A binder for this site on the RTX toxin-activating lysine-acyltransferase of Elstera cyanobacteriorum has to cover exposed leucine, valine, alanine and proline side chains, which offer no hydrogen bonds to fix its position. It must also accommodate the polar groups around them, which are costly to take out of water without a partner.

Target sequence: MTTPSDQQAPQTAQQTVAGTMGEICWLMSQSPAHKHLFMADLDWFVAPALLLGTYRIFRDPQKPIGVALWGKVSPEVRERLNGGILRLHPAEWNSGEIVRLIDLVAPFGHTDAMIADLKSVVPGIEIGGQES

The starting design was a helical minibinder of 84 residues: SNDDDPAGSDAENAEVVSFFIGMLAGSIAGIVAEEGPRAEEPVRELIDQYMAIVANSKTKRSRQMRAALRQLYADFLREFRASQ

This is the structural model for those sequences.
């Protein structure tokens, strides 16, 4: 229906960019796949999504529990992602018209529910081999 | 429709643009400190990297970001070249 804050009243859902970055970093710190990234990696792995607005934070009543980061990519970038390449040049996050999930950070589980929600709010998003 | 026109409010767009421009101004200062007289090319490459992210996006935020990136680079060039 609305933007990433659509489940809450607008006054309670708004965060600064720095606050959003902080929540994403915290989620990554809880993820074995992400916790060894350097702070410098935010420039290529998080900043493009924040700048483009192509992210969605998932929450329980107490805390963030996951974040989806996506881009609009070329067919060539899509094929690299499908082949397991995770690192994109920052410009590649907006390289074409294919809406494609780049990463889902979900250190507390609930991946299937997050994917279902993401498909409902981001029309046409490809998850990675079109998983349901 | 947030690709085609405003996904965020004017205030949200301004905050995102201001945040990234402020961060880039700090990065430019770091490059100048590290590279001295050779800073022009790495600064241009940094600006071009961010420009490329937003180059083909039609949103109001992206148009604002492109304009802000051009101004940041122009300001850098003016001051950098005056110091040479």
């Amino acid at each position: 229906m609305t933007t990433p804050s659509d489940q809450q009243a607008p006054q309670t859902a708004q965060q600064t960019v720095a606050g959003t970055m902080g929540e994403i970093c915290w989620l990554m710190s809880q993820s074995p796949a992400h916790k060894h990234l350097f702070m410098a990696d935010l420039d290529w792995f998080v900043a493009p999504a924040l700048l483009l607005g192509t992210y969605r934070i998932f929450r329980d009543p107490q805390k963030p529990i996951g974040v989806a980061l996506w881009g609009k990519v070329s067919p060539e970038v899509r094929e690299r992602l499908n082949g397991g390449i995770l690192r994109l040049h920052p410009a590649e996050w907006n390289s074409g018209e294919i809406v494609r999930l780049i990463d889902l950070v979900a250190p507390f589980g609930h991946t299937d529910a997050m994917i279902a929600d993401l498909k409902s709010v981001v029309p046409g998003i490809e998850i990675g081999g079109q998983e349901s | 429709s947030n690709d085609d026109d405003p996904a965020g409010s004017d205030a949200e767009n301004a905050e995102v643009v201001s945040f990234f421009i402020g961060m880039l101004a700090g990065s430019i200062a770091g490059i100048v400190a590290e590279e001295g007289p050779r800073a022009e090319e790495p600064v241009r490459e940094l600006i071009d990297q961010y420009m490329a992210i937003v180059a083909n996006s039609k949103t109001k935020r992206s148009r604002q970001m492109r304009a802000a990136l051009r101004q940041l680079y122009a300001d850098f060039l003016r001051e950098f070249r005056a110091s040479q």

All structures and changes in binding described here were computed, and only experiments could confirm them. Each mutant was compared with its parent, the best design up to that point.

## Mutant 1: position 49

The first mutation put histidine in place of Gln49, a residue of the binder's second helix that rested against target Pro90. Predicted binding was stronger, and this mutant became the parent.

His49 kept the proline contact, reached target Asp43 and Trp44, and hydrogen-bonded to the Asp43 backbone. Elsewhere, binder Tyr50 met target Ala47, while the binder's Asn56 and Arg61 formed hydrogen bonds with target Asn94 and Leu51, respectively. A flat ring probably seated this helix better than flexible glutamine had.

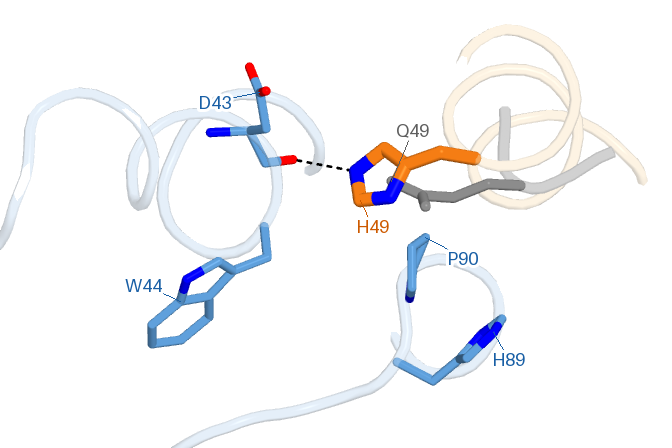
Histidine (orange) in place of Gln49 (gray), with target Asp43, Trp44, His89 and Pro90 in blue. Dashes in these pictures mark polar contacts in a single prediction; the text counts only contacts that most of the models share.

## Mutant 2: position 27

Ser27, on the binder's first helix, had no lasting contact with the target. Arginine in its place was predicted to strengthen binding and was carried forward.

Arg27 formed a salt bridge with target Asp43, an acid that serine had not engaged. That pairing likely explained the gain, which came even though binder Glu15 lost contacts with target Thr16 and Val17.

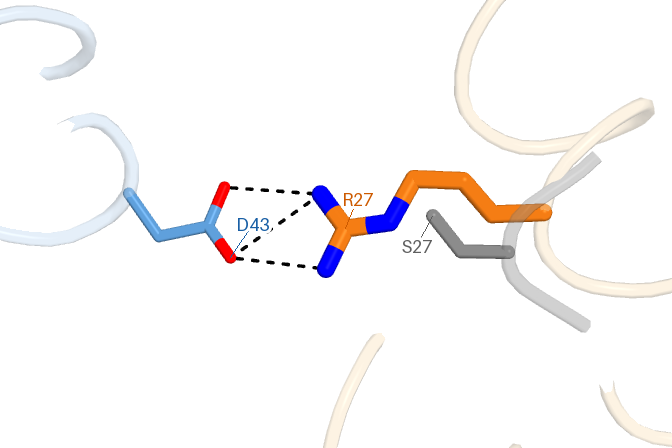
Arginine in place of Ser27, with target Asp43.

## Mutant 3: positions 49 and 50

This mutant combined tyrosine in place of His49 with tryptophan in place of Tyr50. The histidine had touched target Asp43, Trp44 and Pro90, while Tyr50 had hydrogen-bonded to Asp43 and lain against Ala47. Together the mutations gave stronger predicted binding, and both entered the parent.

Tyr49 preserved the Pro90 contact and the hydrogen bond to the Asp43 backbone. Trp50 lay across Asp43 and Ala47, and binder Ala52 gained contact with Pro90. The larger rings may have covered enough surface to offset the hydrogen bond lost at position 50, but neither could be credited alone.

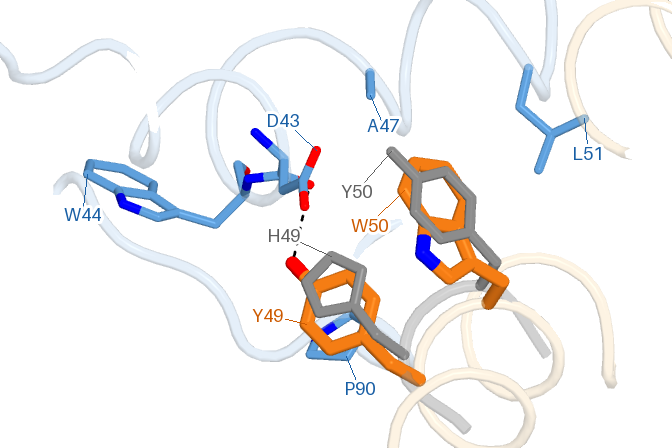
Tyrosine in place of His49 and tryptophan in place of Tyr50, with target Asp43, Trp44, Ala47, Leu51 and Pro90.

## Mutant 4: positions 53 and 57

Tyrosine in place of Ile53 came with leucine in place of Ser57. The isoleucine, on the second helix, sat among target Pro48, Leu51, Leu52 and Pro90, while the serine, in the following loop, only grazed Leu52 and Asn94. Predicted binding was far weaker.

The mutant could not be placed reliably on the target, so its contacts were unknown. Tyrosine may have been too large for the space isoleucine filled, though the leucine could also have contributed.

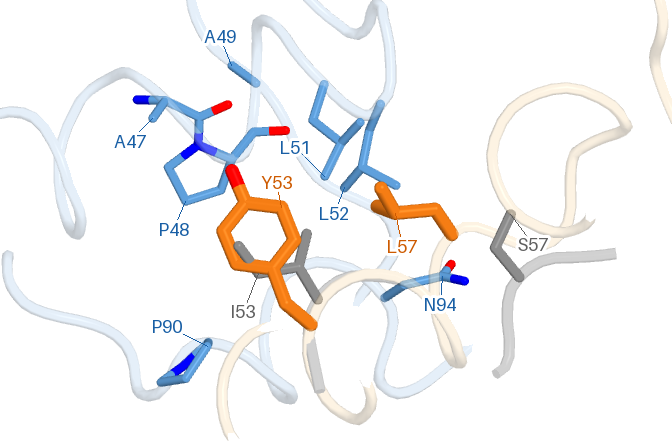
Tyrosine in place of Ile53 and leucine in place of Ser57, overlaid on the parent's pose, with target Pro48, Leu51, Leu52, Pro90 and Asn94.

## Mutant 5: positions 19 and 20

On the first helix, leucine went in place of Phe19 and isoleucine in place of Phe20. Phe19 had covered target Val17 and Ala18, and Phe20 had met Val17, Leu50 and Leu51. The pair was predicted to weaken binding greatly.

Leu19 kept the same partners, whereas Ile20 made no persistent contact. That pointed to lost reach at position 20, although the two mutations were not separated.

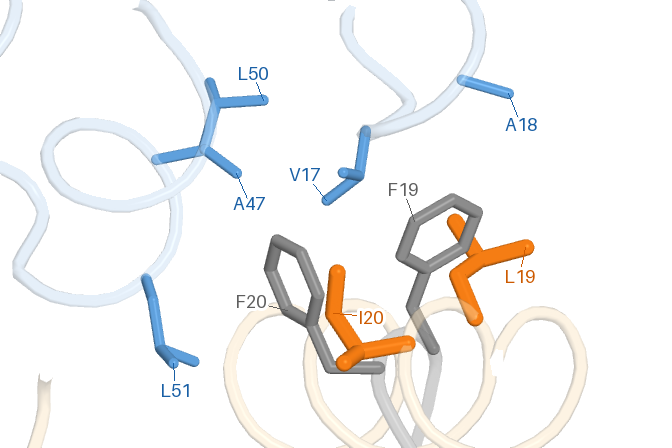
Leucine in place of Phe19 and isoleucine in place of Phe20, with target Val17, Ala18, Ala47, Leu50 and Leu51.

## Mutant 6: position 54

With tryptophan in place of Val54, a second-helix residue that touched target Leu51, predicted binding was much weaker.

Trp54 reached both Leu51 and Leu52, but binder Phe20 lost target Val17 and Leu50, and binder Tyr49 lost its hydrogen bond to the target backbone. The bulky ring seemed to win local contact by displacing other parts of the interface.

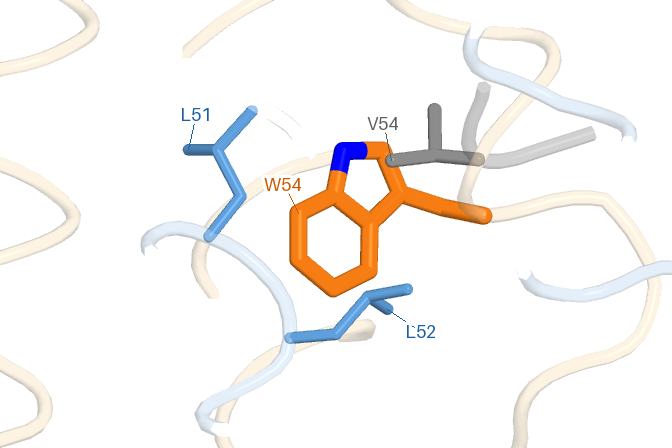
Tryptophan in place of Val54, with target Leu51 and Leu52.

## Mutant 7: position 20

Tyrosine in place of Phe20 added a hydroxyl to the ring that lay against target Val17, Leu50 and Leu51. This was predicted to weaken binding sharply.

Tyr20 still touched Val17 and Leu51 but exchanged Leu50 for Ala47. Its hydroxyl found no hydrogen bond with the target, so the likely cost was burying a polar group among nonpolar side chains.

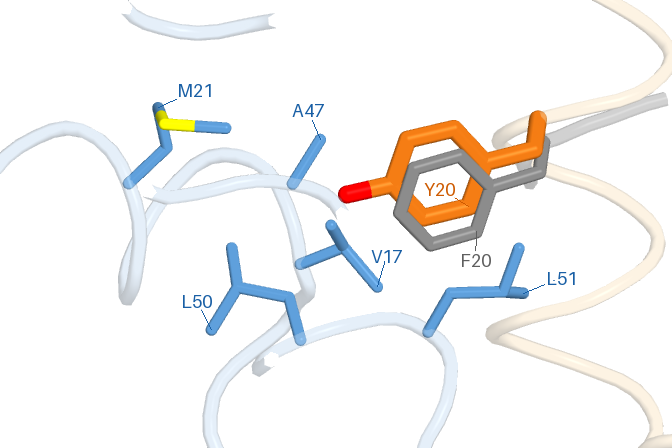
Tyrosine in place of Phe20, with target Val17, Met21, Ala47, Leu50 and Leu51.

## Mutant 8: position 50

Leucine was tried in place of Trp50, whose ring spanned target Asp43 and Ala47. The mutant had far weaker predicted binding.

Leu50 merely brushed target Leu51. Nearby, binder Tyr49 lost its hydrogen bond and binder Ala52 lost contact with target Pro90. Leucine was apparently too small to replace a ring that also helped position its neighbours.

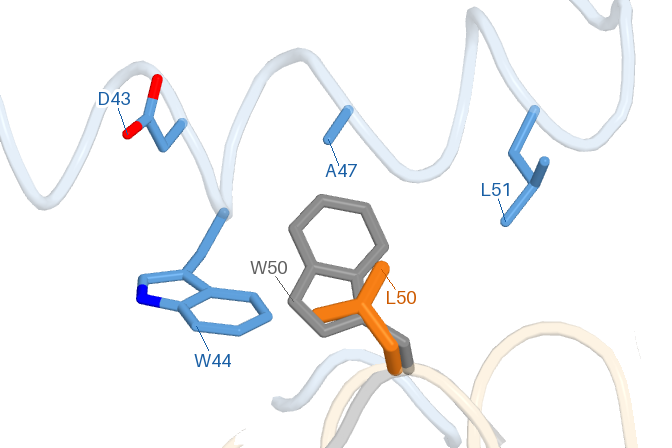
Leucine in place of Trp50, with target Asp43, Trp44, Ala47 and Leu51.

## Mutant 9: position 61

Arg61, on the binder's third helix, hydrogen-bonded to the backbone of target Leu51. Proline in its place made predicted binding much weaker.

Pro61 had no stable contact with the target. Besides removing the hydrogen bond, proline may have disturbed the helix because it lacks a backbone amide hydrogen. This mutant could not distinguish the two effects.

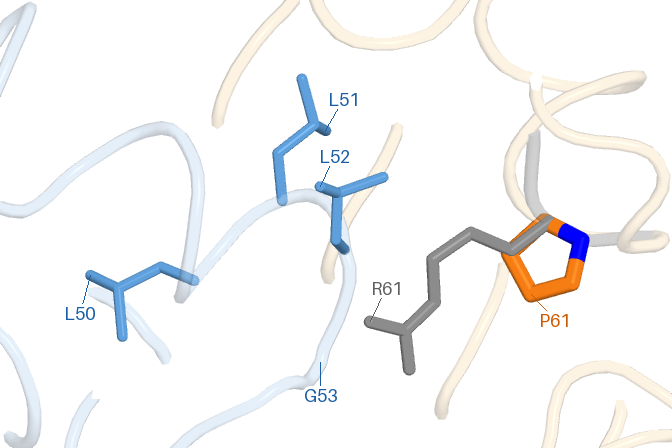
Proline in place of Arg61, with target Leu50, Leu51, Leu52 and Gly53.

## Mutant 10: position 16

Tyrosine in place of Val16 enlarged a first-helix side chain that met target Val17 and Leu51. Predicted binding was weaker.

Tyr16 touched target Val17, Leu50 and Tyr55 and hydrogen-bonded to the last of these, but it left Leu51. Binder Arg61 also lost its hydrogen bond, and binder Ile53 lost target Leu52. The new interactions probably did not repay those they displaced.

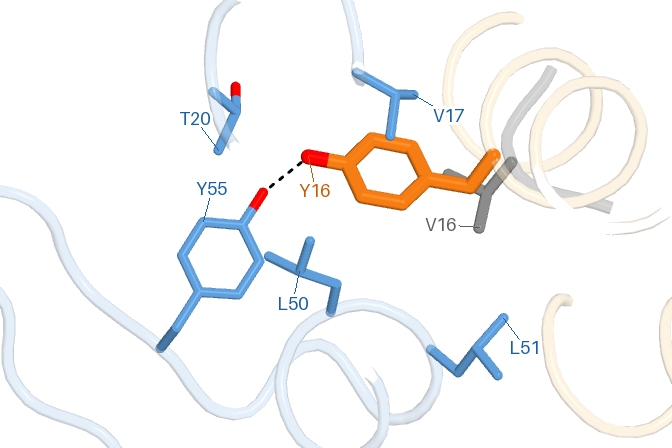
Tyrosine in place of Val16, with target Val17, Thr20, Leu50, Leu51 and Tyr55.

## Mutant 11: positions 15 and 16

Methionine in place of Glu15 was paired with glycine in place of Val16. The glutamate had only skimmed target Gln15 and Thr16, while the valine had rested on Val17 and Leu51. These mutations were predicted to weaken binding by a wide margin.

Met15 held no consistent contact, and Gly16 scarcely reached Val17. Glycine removes a nonpolar side chain and tends to loosen helices, making it the likelier cause, though this mutant alone could not establish that.

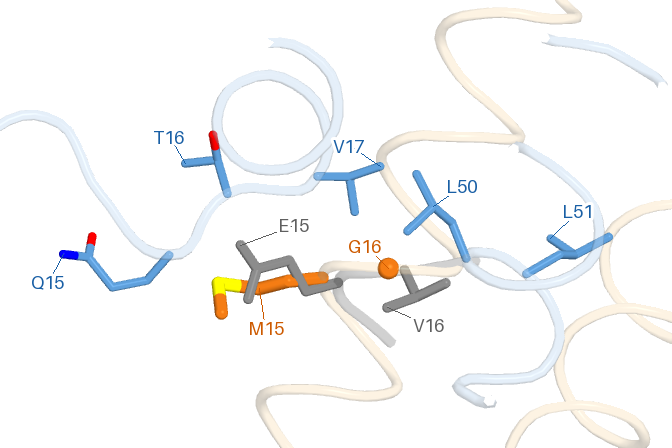
Methionine in place of Glu15 and glycine in place of Val16, with target Gln15, Thr16, Val17, Leu50 and Leu51.

## Mutant 12: position 15

Methionine in place of Glu15, at the fringe of target Gln15 and Thr16, was then tested alone. Predicted binding was essentially unchanged, and the parent was retained.

Met15 made only glancing contact with Gln15, Thr16 and Val17. This tolerance suggested that glycine at position 16 had caused the preceding loss.

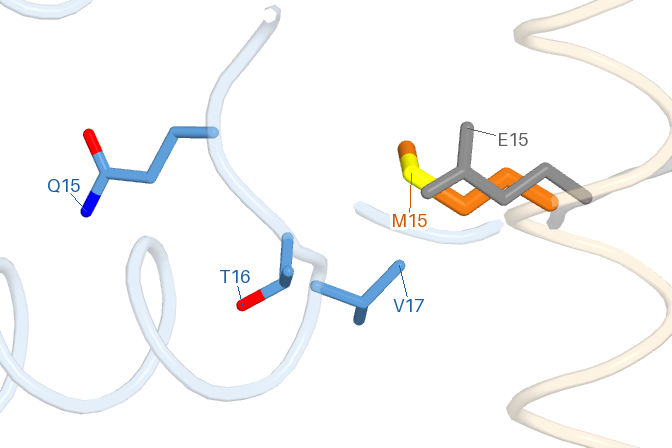
Methionine in place of Glu15, with target Gln15, Thr16 and Val17.

## Mutant 13: positions 49 and 50

Here phenylalanine stood in place of Tyr49 and tyrosine in place of Trp50. Tyr49 had touched target Pro90 and hydrogen-bonded to the Asp43 backbone, and Trp50 had covered Asp43 and Ala47. The combination was predicted to weaken binding.

Phe49 lay against target Asp43, Trp44 and Pro90 but lacked a hydroxyl for the backbone bond. Tyr50 hydrogen-bonded to Asp43 and touched Ala47. Either the missing donor at 49 or the smaller ring at 50 could have been responsible.

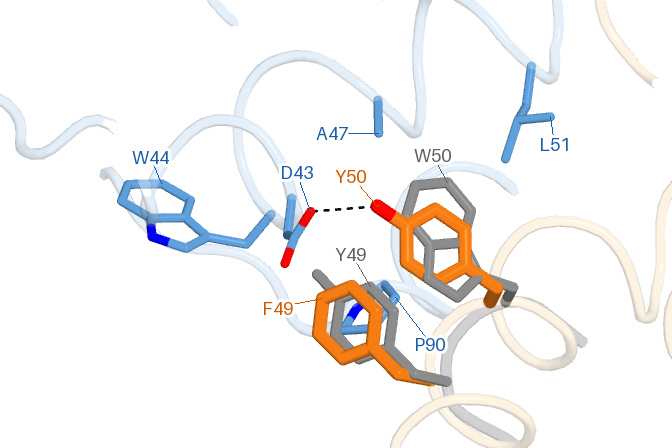
Phenylalanine in place of Tyr49 and tyrosine in place of Trp50, with target Asp43, Trp44, Ala47, Leu51 and Pro90.

## Mutant 14: position 50

Arginine in place of Trp50 put a positive charge where the ring had met target Asp43 and Ala47. Predicted binding proved far weaker.

Arg50 formed a salt bridge with Asp43 but left Ala47, and the binder lost both the Tyr49 hydrogen bond and the contact between its Ala52 and target Pro90. With binder Arg27 already paired to that acid, another charge probably offered little in exchange for a broad ring.

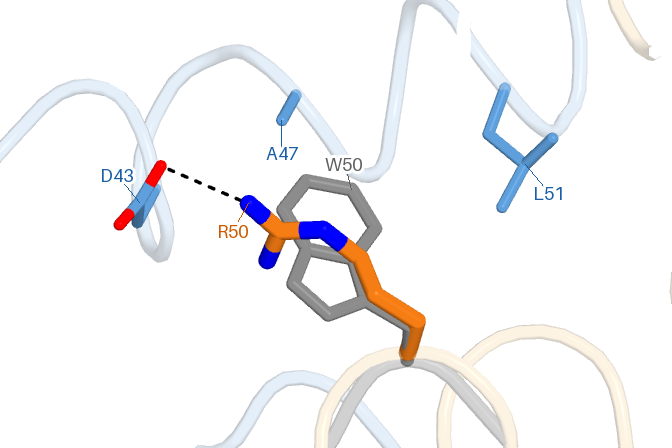
Arginine in place of Trp50, with target Asp43, Ala47 and Leu51.

## Mutant 15: positions 29 and 50

This mutant carried proline in place of Ala29 and tyrosine in place of Trp50. Ala29, on the first helix, had no regular target contact, whereas Trp50 lay over target Asp43 and Ala47. The result was weaker predicted binding.

Pro29 stayed out of the interface, and Tyr50 hydrogen-bonded to Asp43 without reproducing tryptophan's packing. As in mutant 13, the smaller ring may have mattered, but helix strain from proline could not be excluded.

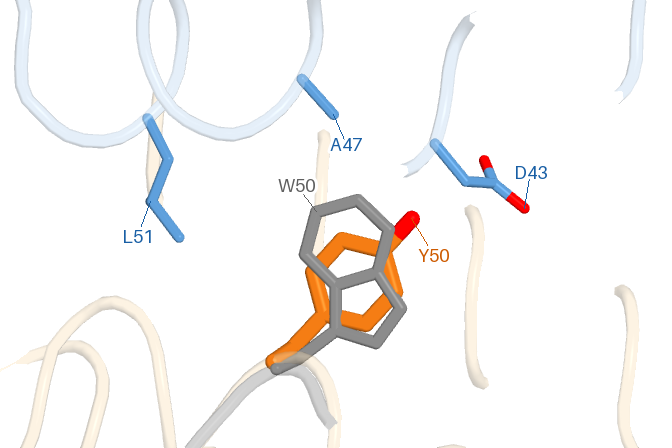
Tyrosine in place of Trp50, with target Asp43, Ala47 and Leu51.

## Mutant 16: position 20

Methionine in place of Phe20 replaced the ring that touched target Val17, Leu50 and Leu51. It was predicted to weaken binding severely.

Met20 retained both leucines but missed Val17, and binder Ala52 lost target Pro90. Taken with the isoleucine and tyrosine mutants, this suggested that the position needed a side chain both broad and wholly nonpolar.

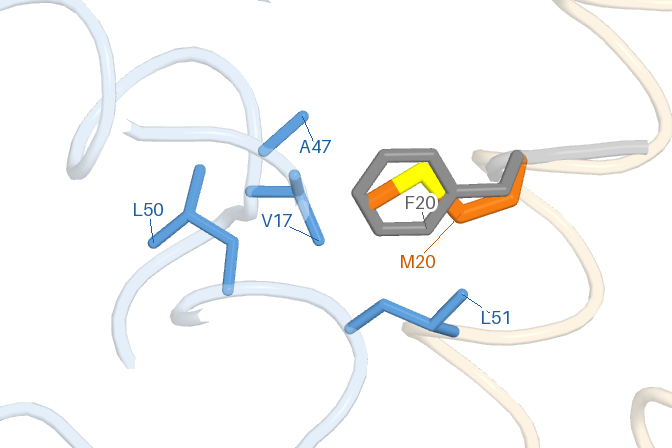
Methionine in place of Phe20, with target Val17, Ala47, Leu50 and Leu51.

## Mutant 17: position 57

Phenylalanine went in place of Ser57, the loop residue that lightly touched target Leu52 and Asn94. Predicted binding was much weaker.

Phe57 contacted target Pro48, Leu51, Leu52, Ala91 and Asn94. However, binder Tyr49 lost its hold on target Asp43 and Pro90, and binder Phe20 shifted from target Val17 to Ala47. The ring may have acted as a wedge, gaining surface while unseating the helices.

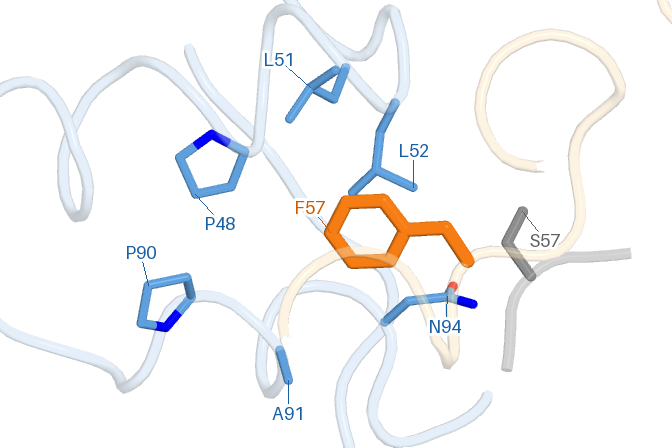
Phenylalanine in place of Ser57, with target Pro48, Leu51, Leu52, Pro90, Ala91 and Asn94.

## The design and the site

The best design was mutant 3, with arginine in place of Ser27, tyrosine in place of Gln49 and tryptophan in place of Tyr50. Its predicted binding was far stronger than that of the starting design, and its interface was modelled with confidence.

Final sequence: SNDDDPAGSDAENAEVVSFFIGMLAGRIAGIVAEEGPRAEEPVRELIDYWMAIVANSKTKRSRQMRAALRQLYADFLREFRASQ

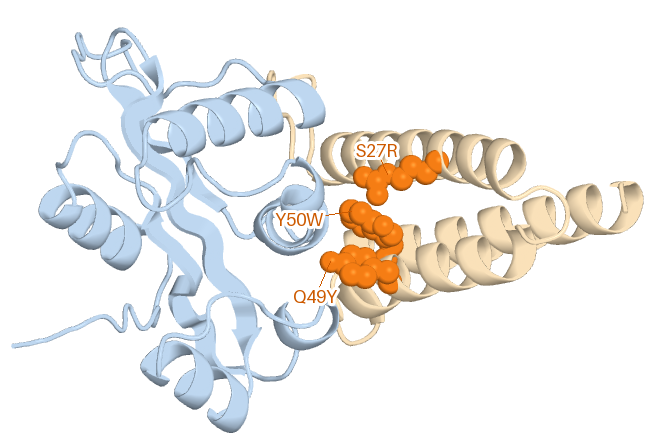
The final complex, with the target in pale blue, the binder in pale orange and side chains that differ from the start as orange spheres.

The predictions favored a closely fitted nonpolar core over the target's Val17 and its helix around Leu51. On the binder, that meant phenylalanine at 20 and compact valines at 16 and 54. Phe19 and Ile53 belonged to this core but were changed only in double mutants, while the contacts of binder Glu12, Ala52, Asn56 and Met65 went untested.

Around target Asp43 and Pro90, the predictions favored a binder with arginine at 27 for the salt bridge, a ring at 49 able to donate a hydrogen bond, and the broad face of tryptophan at 50. They also preferred arginine to proline at 61, while position 15 accepted either glutamate or methionine.

They argued against a hydroxyl at 20, glycine at 16, loss of the ring at 20 or 50, and large aromatic side chains at 16, 54 or 57, where new contacts came at the expense of existing ones.